A lone tryptophan sits among leucines and isoleucines on the helices of our target, a helix-turn-helix domain-containing protein from Bacillales. A short glycine-valine-serine loop and several charged side chains also line the site. The binder is a 72-residue miniprotein.

Target sequence: MNRQTITVKEVATLIGVSKDLIYELVREKKIPHIKIGKRILFAHVNINNWLNEIQNDSYKKEKCNIGKDEYYG

Starting binder: QEEEEEEEEEEEEEEQQQGNINPEARMLLRMIRRLIRRRLKGRKARKDIRMARKLARQGNVRRLRIIRRIAQ

In silico complex, binder last:
Amino acid sequence: MNRQTITVKEVATLIGVSKDLIYELVREKKIPHIKIGKRILFAHVNINNWLNEIQNDSYKKEKCNIGKDEYYG
Amino acid sequence: QEEEEEEEEEEEEEEQQQGNINPEARMLLRMIRRLIRRRLKGRKARKDIRMARKLARQGNVRRLRIIRRIAQ
Repeated sequence: MNRQTITVKEVATLIGVSKDLIYELVREKKIPHIKIGKRILFAHVNINNWLNEIQNDSYKKEKCNIGKDEYYG
Repeated sequence: QEEEEEEEEEEEEEEQQQGNINPEARMLLRMIRRLIRRRLKGRKARKDIRMARKLARQGNVRRLRIIRRIAQ
């Protein structure tokens, strides 16, 4: 079943890294994941969005131009 | 530690001798090696570095950029 959730192995294959690196990212809370007991699963949509954000973040590089610091002070 | 640096130097020389790896891919591979070794040790790090080296030989710069950011 590959519609909704995918495994650590599947995420590792999708990105092109080892499962060990994916586990490290989960431990550091740097990748969106779902933890059910000992099992770690990933919502396919969230992984795609996360990868898009990584690519767009480098492209934008704070080109967001919120310019004013009034929102966060 | 010096011993790991010697292994890395041999691998880098081997890659350069193997020919026409895209220069950006070669630079990214070096960055990825350093970033991965900060998170993983020993054989685990070597596995990810080997996978990144395969991508560099394929010229897959887009994938290497993603991996660099993930590992940072």

The structures and binding effects described here are all model predictions, not experimental findings. Each round mutates the reference, meaning the best design so far, and compares the variant with it.

## Round 1: Lys47 and Asp48

Q: Is the binder improved by changing lysine 47 to asparagine and aspartate 48 to glycine?

A: It appears not; predicted binding is far worse. In the binder's third helix, both original residues rest against target Ser18, and Asp48 hydrogen bonds to its side chain and backbone. Glycine cannot supply those bonds, which may be why the variant has no reliable placement.

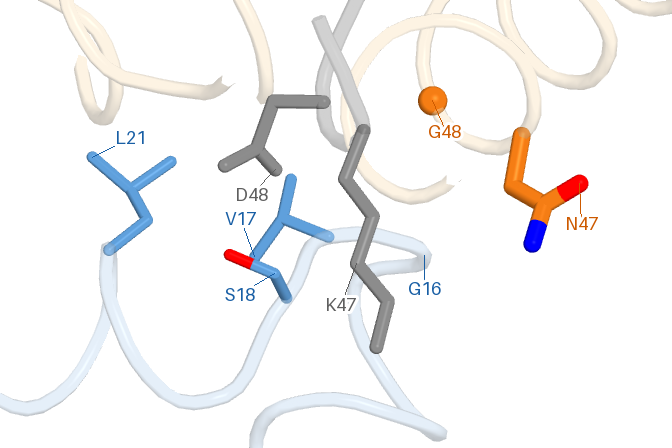
Aspartate 48 to glycine and lysine 47 to asparagine near target Ser18, with old side chains gray, new ones orange and target residues blue. The close-ups each come from a single predicted structure, whose polar contacts are dashed; the text counts only contacts that most of the models share.

## Round 2: Arg63, Ile67 and Gln72

Q: Is affinity gained or lost by changing arginine 63 to glutamine, isoleucine 67 to arginine and glutamine 72 to histidine?

A: Predicted affinity drops sharply, and no convincing complex forms. In the reference, Arg63 hydrogen bonds to the backbone of target Ile15, Ile67 packs against target Val17, and Gln72 grazes target Lys30. A charge beside the nonpolar valine is a plausible culprit, though untested alone.

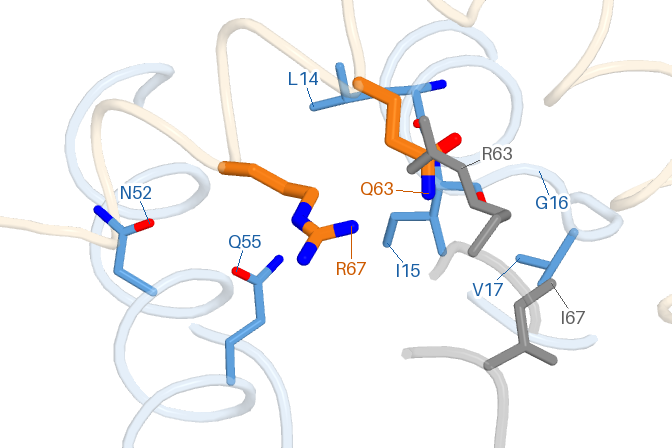
Arginine 63 to glutamine and isoleucine 67 to arginine, overlaid on the reference pose near target Ile15 and Val17.

## Round 3: Lys47, Asp48 and Arg62

Q: Does changing lysine 47 to threonine, aspartate 48 to leucine and arginine 62 to serine hurt binding?

A: Yes, predicted binding suffers badly, leaving the pose uncertain. Binder Arg62 only brushes target Gln55, so suspicion falls on the pair at target Ser18, where leucine cannot reproduce aspartate's hydrogen bonds.

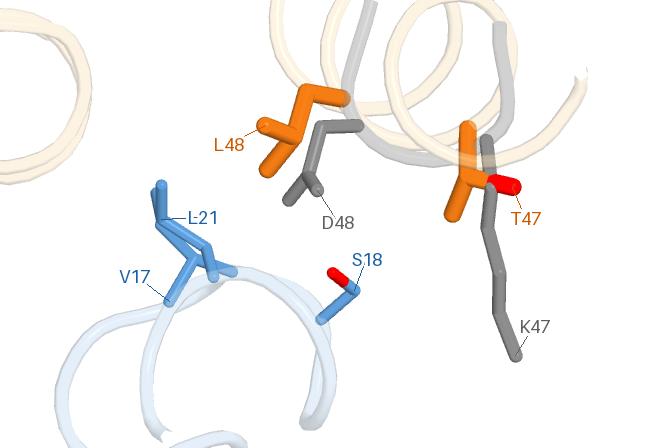
Aspartate 48 to leucine and lysine 47 to threonine, overlaid on the reference pose near target Ser18.

## Round 4: Ile66

Q: Does isoleucine 66 to threonine improve the binder?

A: It appears not; predicted binding is about the same, and the reference stays. Either side chain lies against target Gln55, a polar partner that seems not to need isoleucine. Binder Ile67 loses its contact with target Val17 at no evident cost.

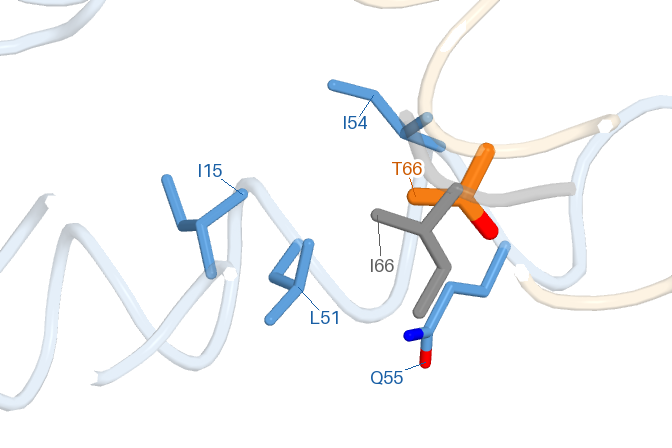
Isoleucine 66 to threonine beside target Ile54 and Gln55.

## Round 5: Leu40 and Ile66

Q: Does affinity rise or fall with leucine 40 to arginine and isoleucine 66 to tyrosine?

A: Computed affinity falls steeply, with no dependable pose. Binder Leu40 reaches from a loop to target Asp20 and Leu21. Arginine may spoil that packing, or tyrosine may be too bulky beside target Gln55.

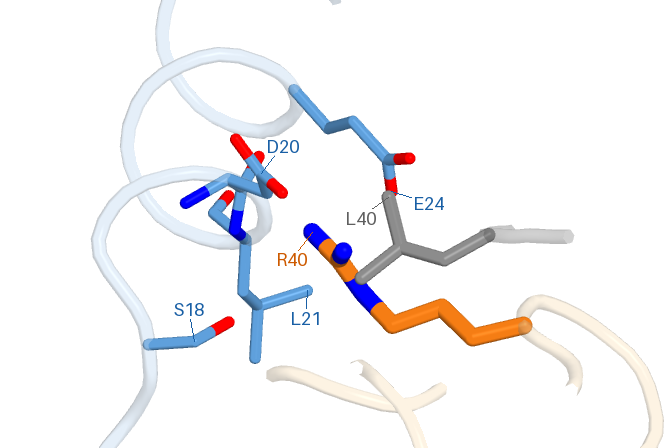
Leucine 40 to arginine near target Asp20, Leu21 and Glu24.

## Round 6: Gln1, Gln18 and Asn22

Q: Is binding harmed by changing glutamine 1 to asparagine, glutamine 18 to alanine and asparagine 22 to serine?

A: No, predicted binding improves, and all three mutations enter the reference. None of these binder positions steadily touches the target, before or after. Elsewhere, binder Arg39 gains packing against target Glu28, and binder Met51 against target Gly16, but the contacts do not reveal how the mutations bring this about.

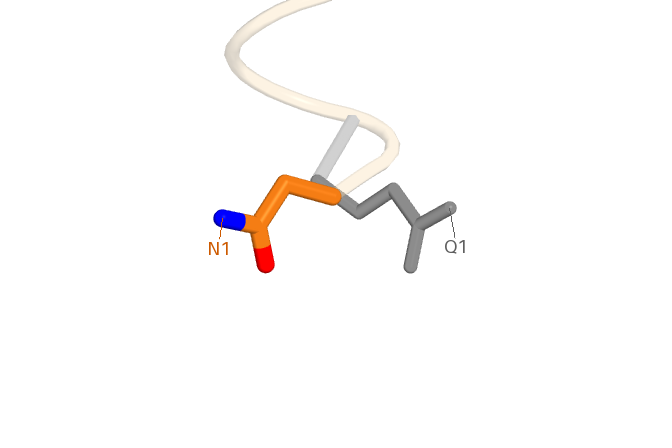
Glutamine 1 to asparagine, with no target residue close enough to draw.

## Round 7: Lys47, Asp48 and Gln72

Q: Is the binder better with lysine 47 to leucine, aspartate 48 to histidine and glutamine 72 to aspartate?

A: It appears not; modelled binding is far weaker, without a settled pose. The reference's Gln72 now makes a backbone hydrogen bond to target Lys30, which another side chain could in principle preserve. Disrupting the pair at target Ser18 seems the likelier cause.

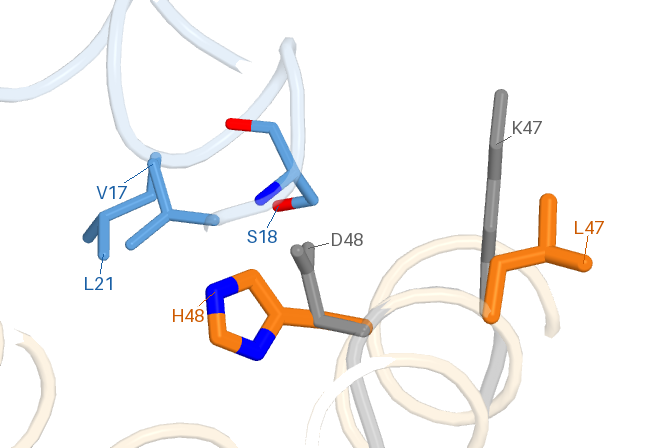
Aspartate 48 to histidine and lysine 47 to leucine near target Ser18 and Leu21.

## Round 8: Lys44, Asp48 and Ile67

Q: Do we gain or lose affinity with lysine 44 to alanine, aspartate 48 to methionine and isoleucine 67 to phenylalanine?

A: We lose a great deal of predicted affinity, and the binder cannot be placed reliably. Alanine shortens the side chain touching target Asp20, methionine gives up the hydrogen bonds to target Ser18, and phenylalanine adds bulk at target Val17. Any could contribute.

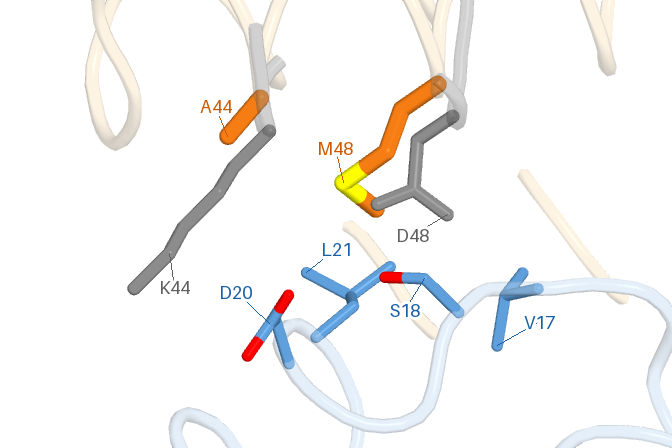
Aspartate 48 to methionine and lysine 44 to alanine, overlaid on the reference pose near target Ser18 and Asp20.

## Round 9: Leu40, Asp48 and Gln72

Q: Does binding suffer with leucine 40 to tyrosine, aspartate 48 to threonine and glutamine 72 to phenylalanine?

A: Yes, the predicted loss is large, and no clear pose emerges. Binder Leu40 and Asp48 both lean on target Leu21 in the reference. Tyrosine may crowd that spot, while threonine's hydroxyl is probably a poor substitute for a carboxylate at target Ser18.

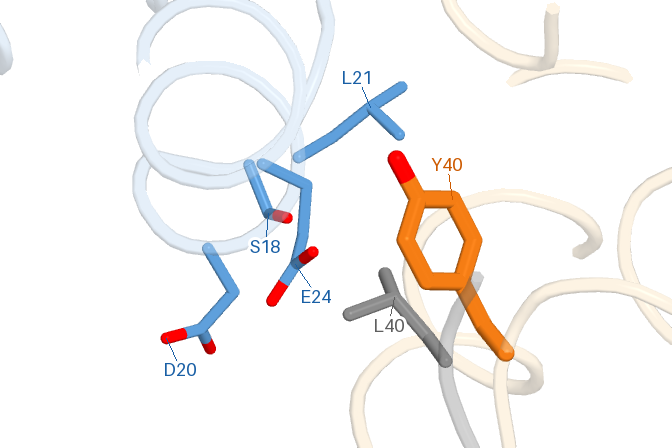
Leucine 40 to tyrosine, overlaid on the reference pose near target Asp20 and Leu21.

## Round 10: Asp48

Q: Is the binder improved by aspartate 48 to tryptophan alone?

A: It appears not; predicted binding is far worse. Changing this one position is enough to lose a credible pose. The large ring probably neither fits against target Ser18 and Leu21 nor replaces the hydrogen bonds.

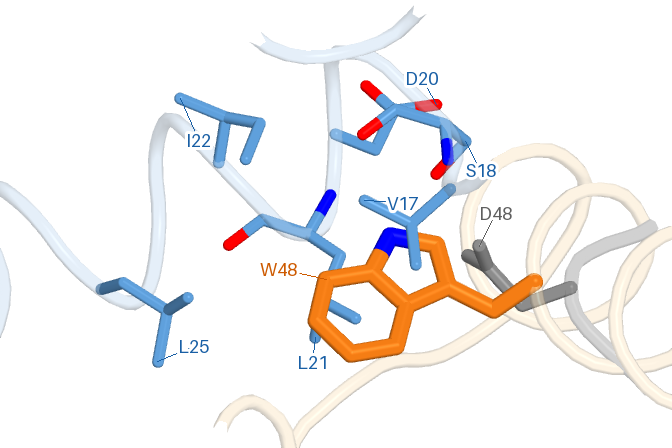
Aspartate 48 to tryptophan, overlaid on the reference pose near target Ser18, Leu21 and Leu25.

## Round 11: Histidine at position 48

Q: Does aspartate 48 to histidine, by itself, raise or lower affinity?

A: It greatly lowers computed affinity, again leaving the pose unresolved. Histidine can form hydrogen bonds, so polarity alone seems insufficient. The backbone and hydroxyl of target Ser18 appear to favor a compact acceptor with aspartate's geometry.

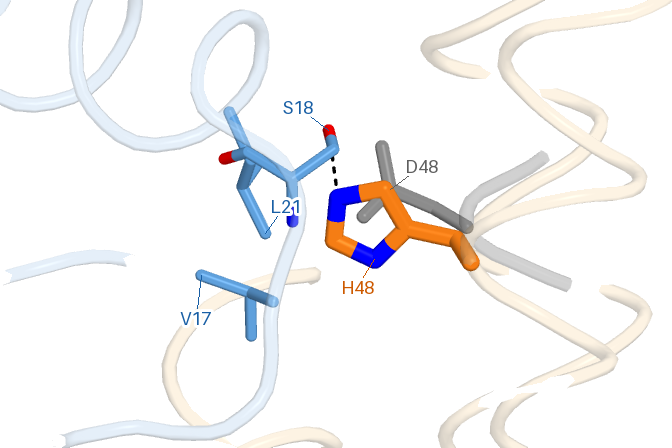
Aspartate 48 to histidine beside target Val17, Ser18 and Leu21.

## Round 12: Lys44

Q: Does lysine 44 to arginine hurt binding?

A: No, predicted binding is essentially unchanged, and the reference keeps lysine. Arginine retains the packing against target Asp20 and adds a salt bridge to it. Competition with water may leave that ion pair with little net benefit.

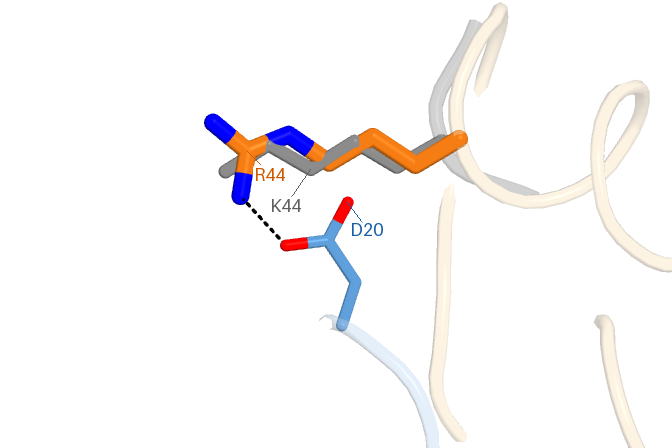
Lysine 44 to arginine beside target Asp20.

## Round 13: Ala52

Q: Does alanine 52 to isoleucine make a better binder?

A: It appears so; predicted binding improves, and Ile52 joins the reference. Neither side chain makes a steady target contact. Binder Arg39 picks up target Leu25, however, and binder Met51 trades target Gly16 for Ser18. The larger residue may adjust how the third helix sits, an indirect effect the contacts cannot confirm.

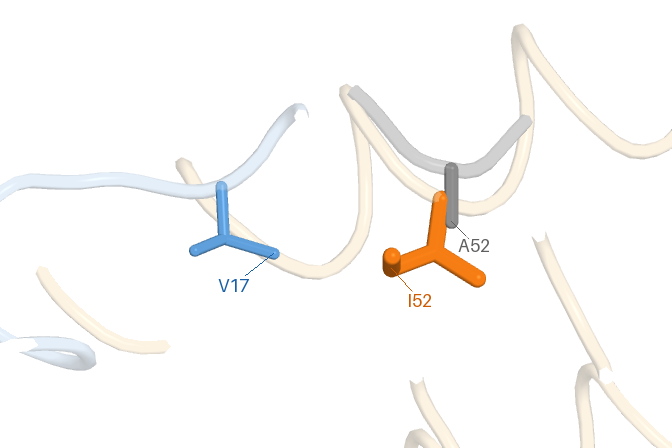
Alanine 52 to isoleucine, shown with target Val17.

## Round 14: Glu15, Ile32 and Arg62

Q: Is affinity gained or lost with glutamate 15 to alanine, isoleucine 32 to threonine and arginine 62 to methionine?

A: The variant loses predicted affinity. Binder positions 15 and 32 have no lasting target contact, and position 62 only skims target Gln55 either way. Yet binder Arg39 loses its packing against target Glu24, Leu25 and Glu28. Perhaps Thr32 unsettles the second helix, which it shares with Arg39.

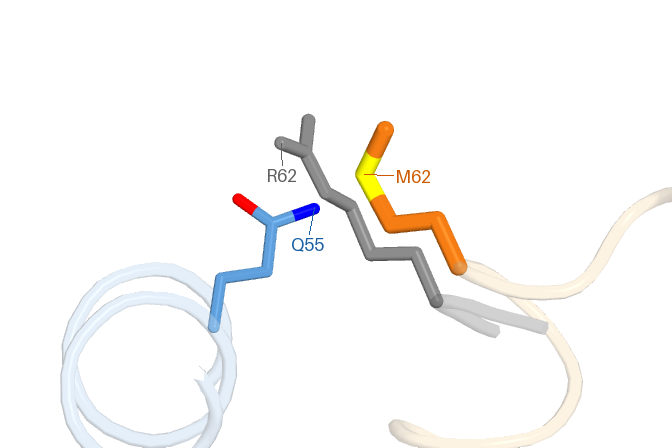
Arginine 62 to methionine near target Gln55.

## Round 15: Ile32, Lys47 and Asp48

Q: Is binding hurt by isoleucine 32 to threonine, lysine 47 to arginine and aspartate 48 to asparagine?

A: Yes, modelled binding weakens. Asn48 keeps both hydrogen bonds to target Ser18 but loses touch with target Leu21. Binder Arg47 hardly reaches that serine, and binder Arg39 slips off target Glu24, while Thr32 stays out of contact. The blame cannot be assigned to one mutation.

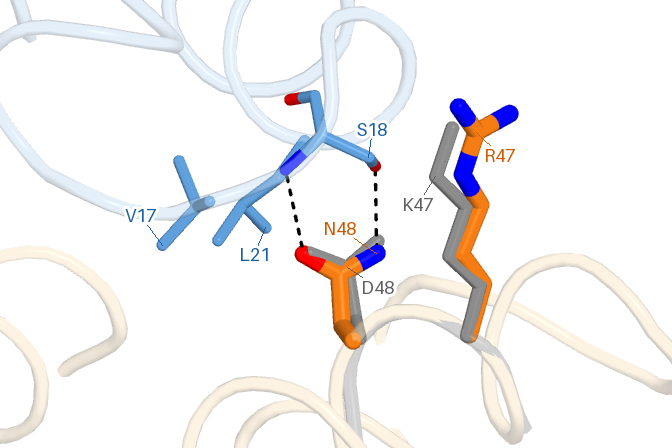
Aspartate 48 to asparagine and lysine 47 to arginine near target Ser18 and Leu21.

## Round 16: Arg39 and Asp48

Q: Is the binder improved by arginine 39 to glutamate and aspartate 48 to tyrosine?

A: It appears not; predicted binding is far worse, with no trustworthy pose. Binder Arg39 lies across target Leu21, Glu24 and Leu25 and forms a salt bridge with Glu28. Glutamate would likely be repelled by those acids, despite target Lys30 nearby, although another ring at position 48 could explain the loss alone.

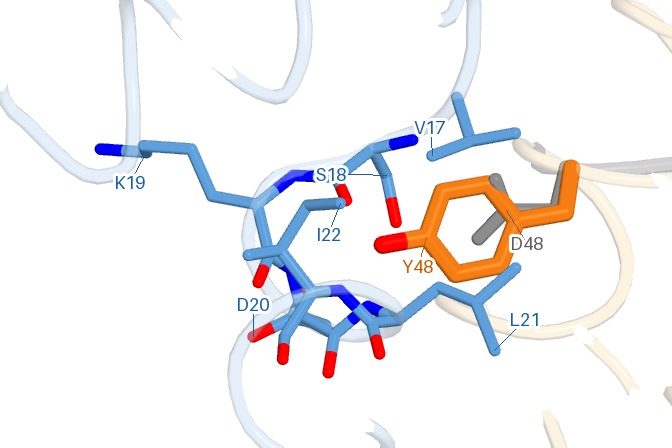
Aspartate 48 to tyrosine, overlaid on the reference pose near target Ser18 and Leu21.

## Round 17: Asp48 and Arg68

Q: Does affinity rise or fall with aspartate 48 to asparagine and arginine 68 to lysine?

A: Predicted affinity falls. Binder position 68 has no steady target contact in either form, which points toward Asn48 without isolating it. The hydrogen bonds to target Ser18 survive, but Asn48 misses target Leu21, and binder Arg39 loses target Leu25. A neutral amide may accept those bonds less strongly than a charged carboxylate.

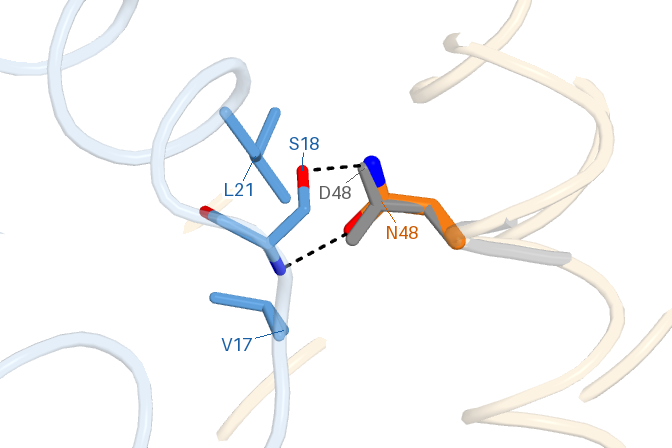
Aspartate 48 to asparagine beside target Val17, Ser18 and Leu21.

## Round 18: Arg69 and Ala71

Q: Does changing arginine 69 to histidine and alanine 71 to leucine hurt binding?

A: No, it is predicted to help, and both mutations are kept. Where Ala71 scarcely reaches target Leu25, Leu71 nestles against both Leu21 and Leu25. His69 stays on target Ile54 but gives up arginine's hydrogen bond to target Ser58. Binder Arg39 and Met51 lose contact with target Leu25 and Ser18, respectively. The added hydrophobic packing plausibly outweighs these losses, though neither mutation is tested separately.

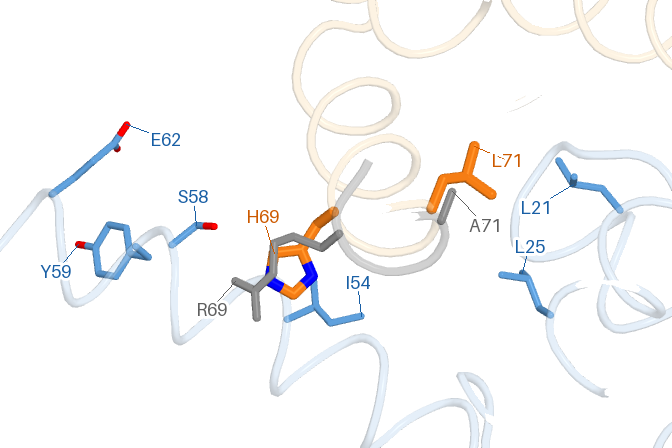
Arginine 69 to histidine and alanine 71 to leucine near target Leu21, Leu25, Ile54 and Ser58.

## What this target wants

The best design is the round 18 variant, predicted to bind far better than the start, with a confidently modelled interface. It carries Asn1, Ala18, Ser22, Ile52, His69 and Leu71.

Final binder: NEEEEEEEEEEEEEEQQAGNISPEARMLLRMIRRLIRRRLKGRKARKDIRMIRKLARQGNVRRLRIIRHILQ

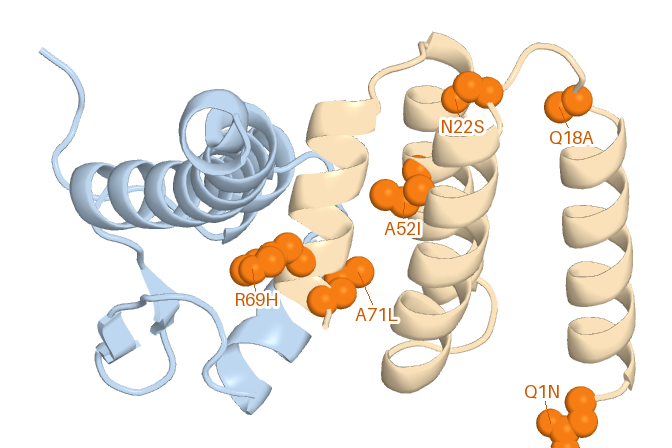
The final complex, with the target pale blue, the binder pale orange and side chains that differ from the start as orange spheres.

Above all, the predictions favor aspartate at binder position 48, hydrogen bonded to the backbone and side chain of target Ser18. Variants with asparagine keep the pose but fare worse, and every variant with another replacement loses it.

They also favor aliphatic side chains along the binder's fourth helix: Ile67 on target Val17, Ile70 on target Ile15, Leu25, Trp50 and Ile54, and Leu71 on target Leu21 and Leu25. Binder Arg39, paired with target Glu28, looks worth keeping, as do Leu40 against target Leu21 and Arg63 at the backbone of target Ile15. The evidence here is softer, since Ile70 is never mutated and the others change only in combination.

There is room for lysine or arginine at binder position 44, and isoleucine or threonine at 66. Positions without direct contact matter too, with isoleucine preferred to alanine at 52. The predictions argue most clearly against rings at 48 and, more tentatively, against a negative charge at 39 or charged and aromatic side chains at 40 and 67.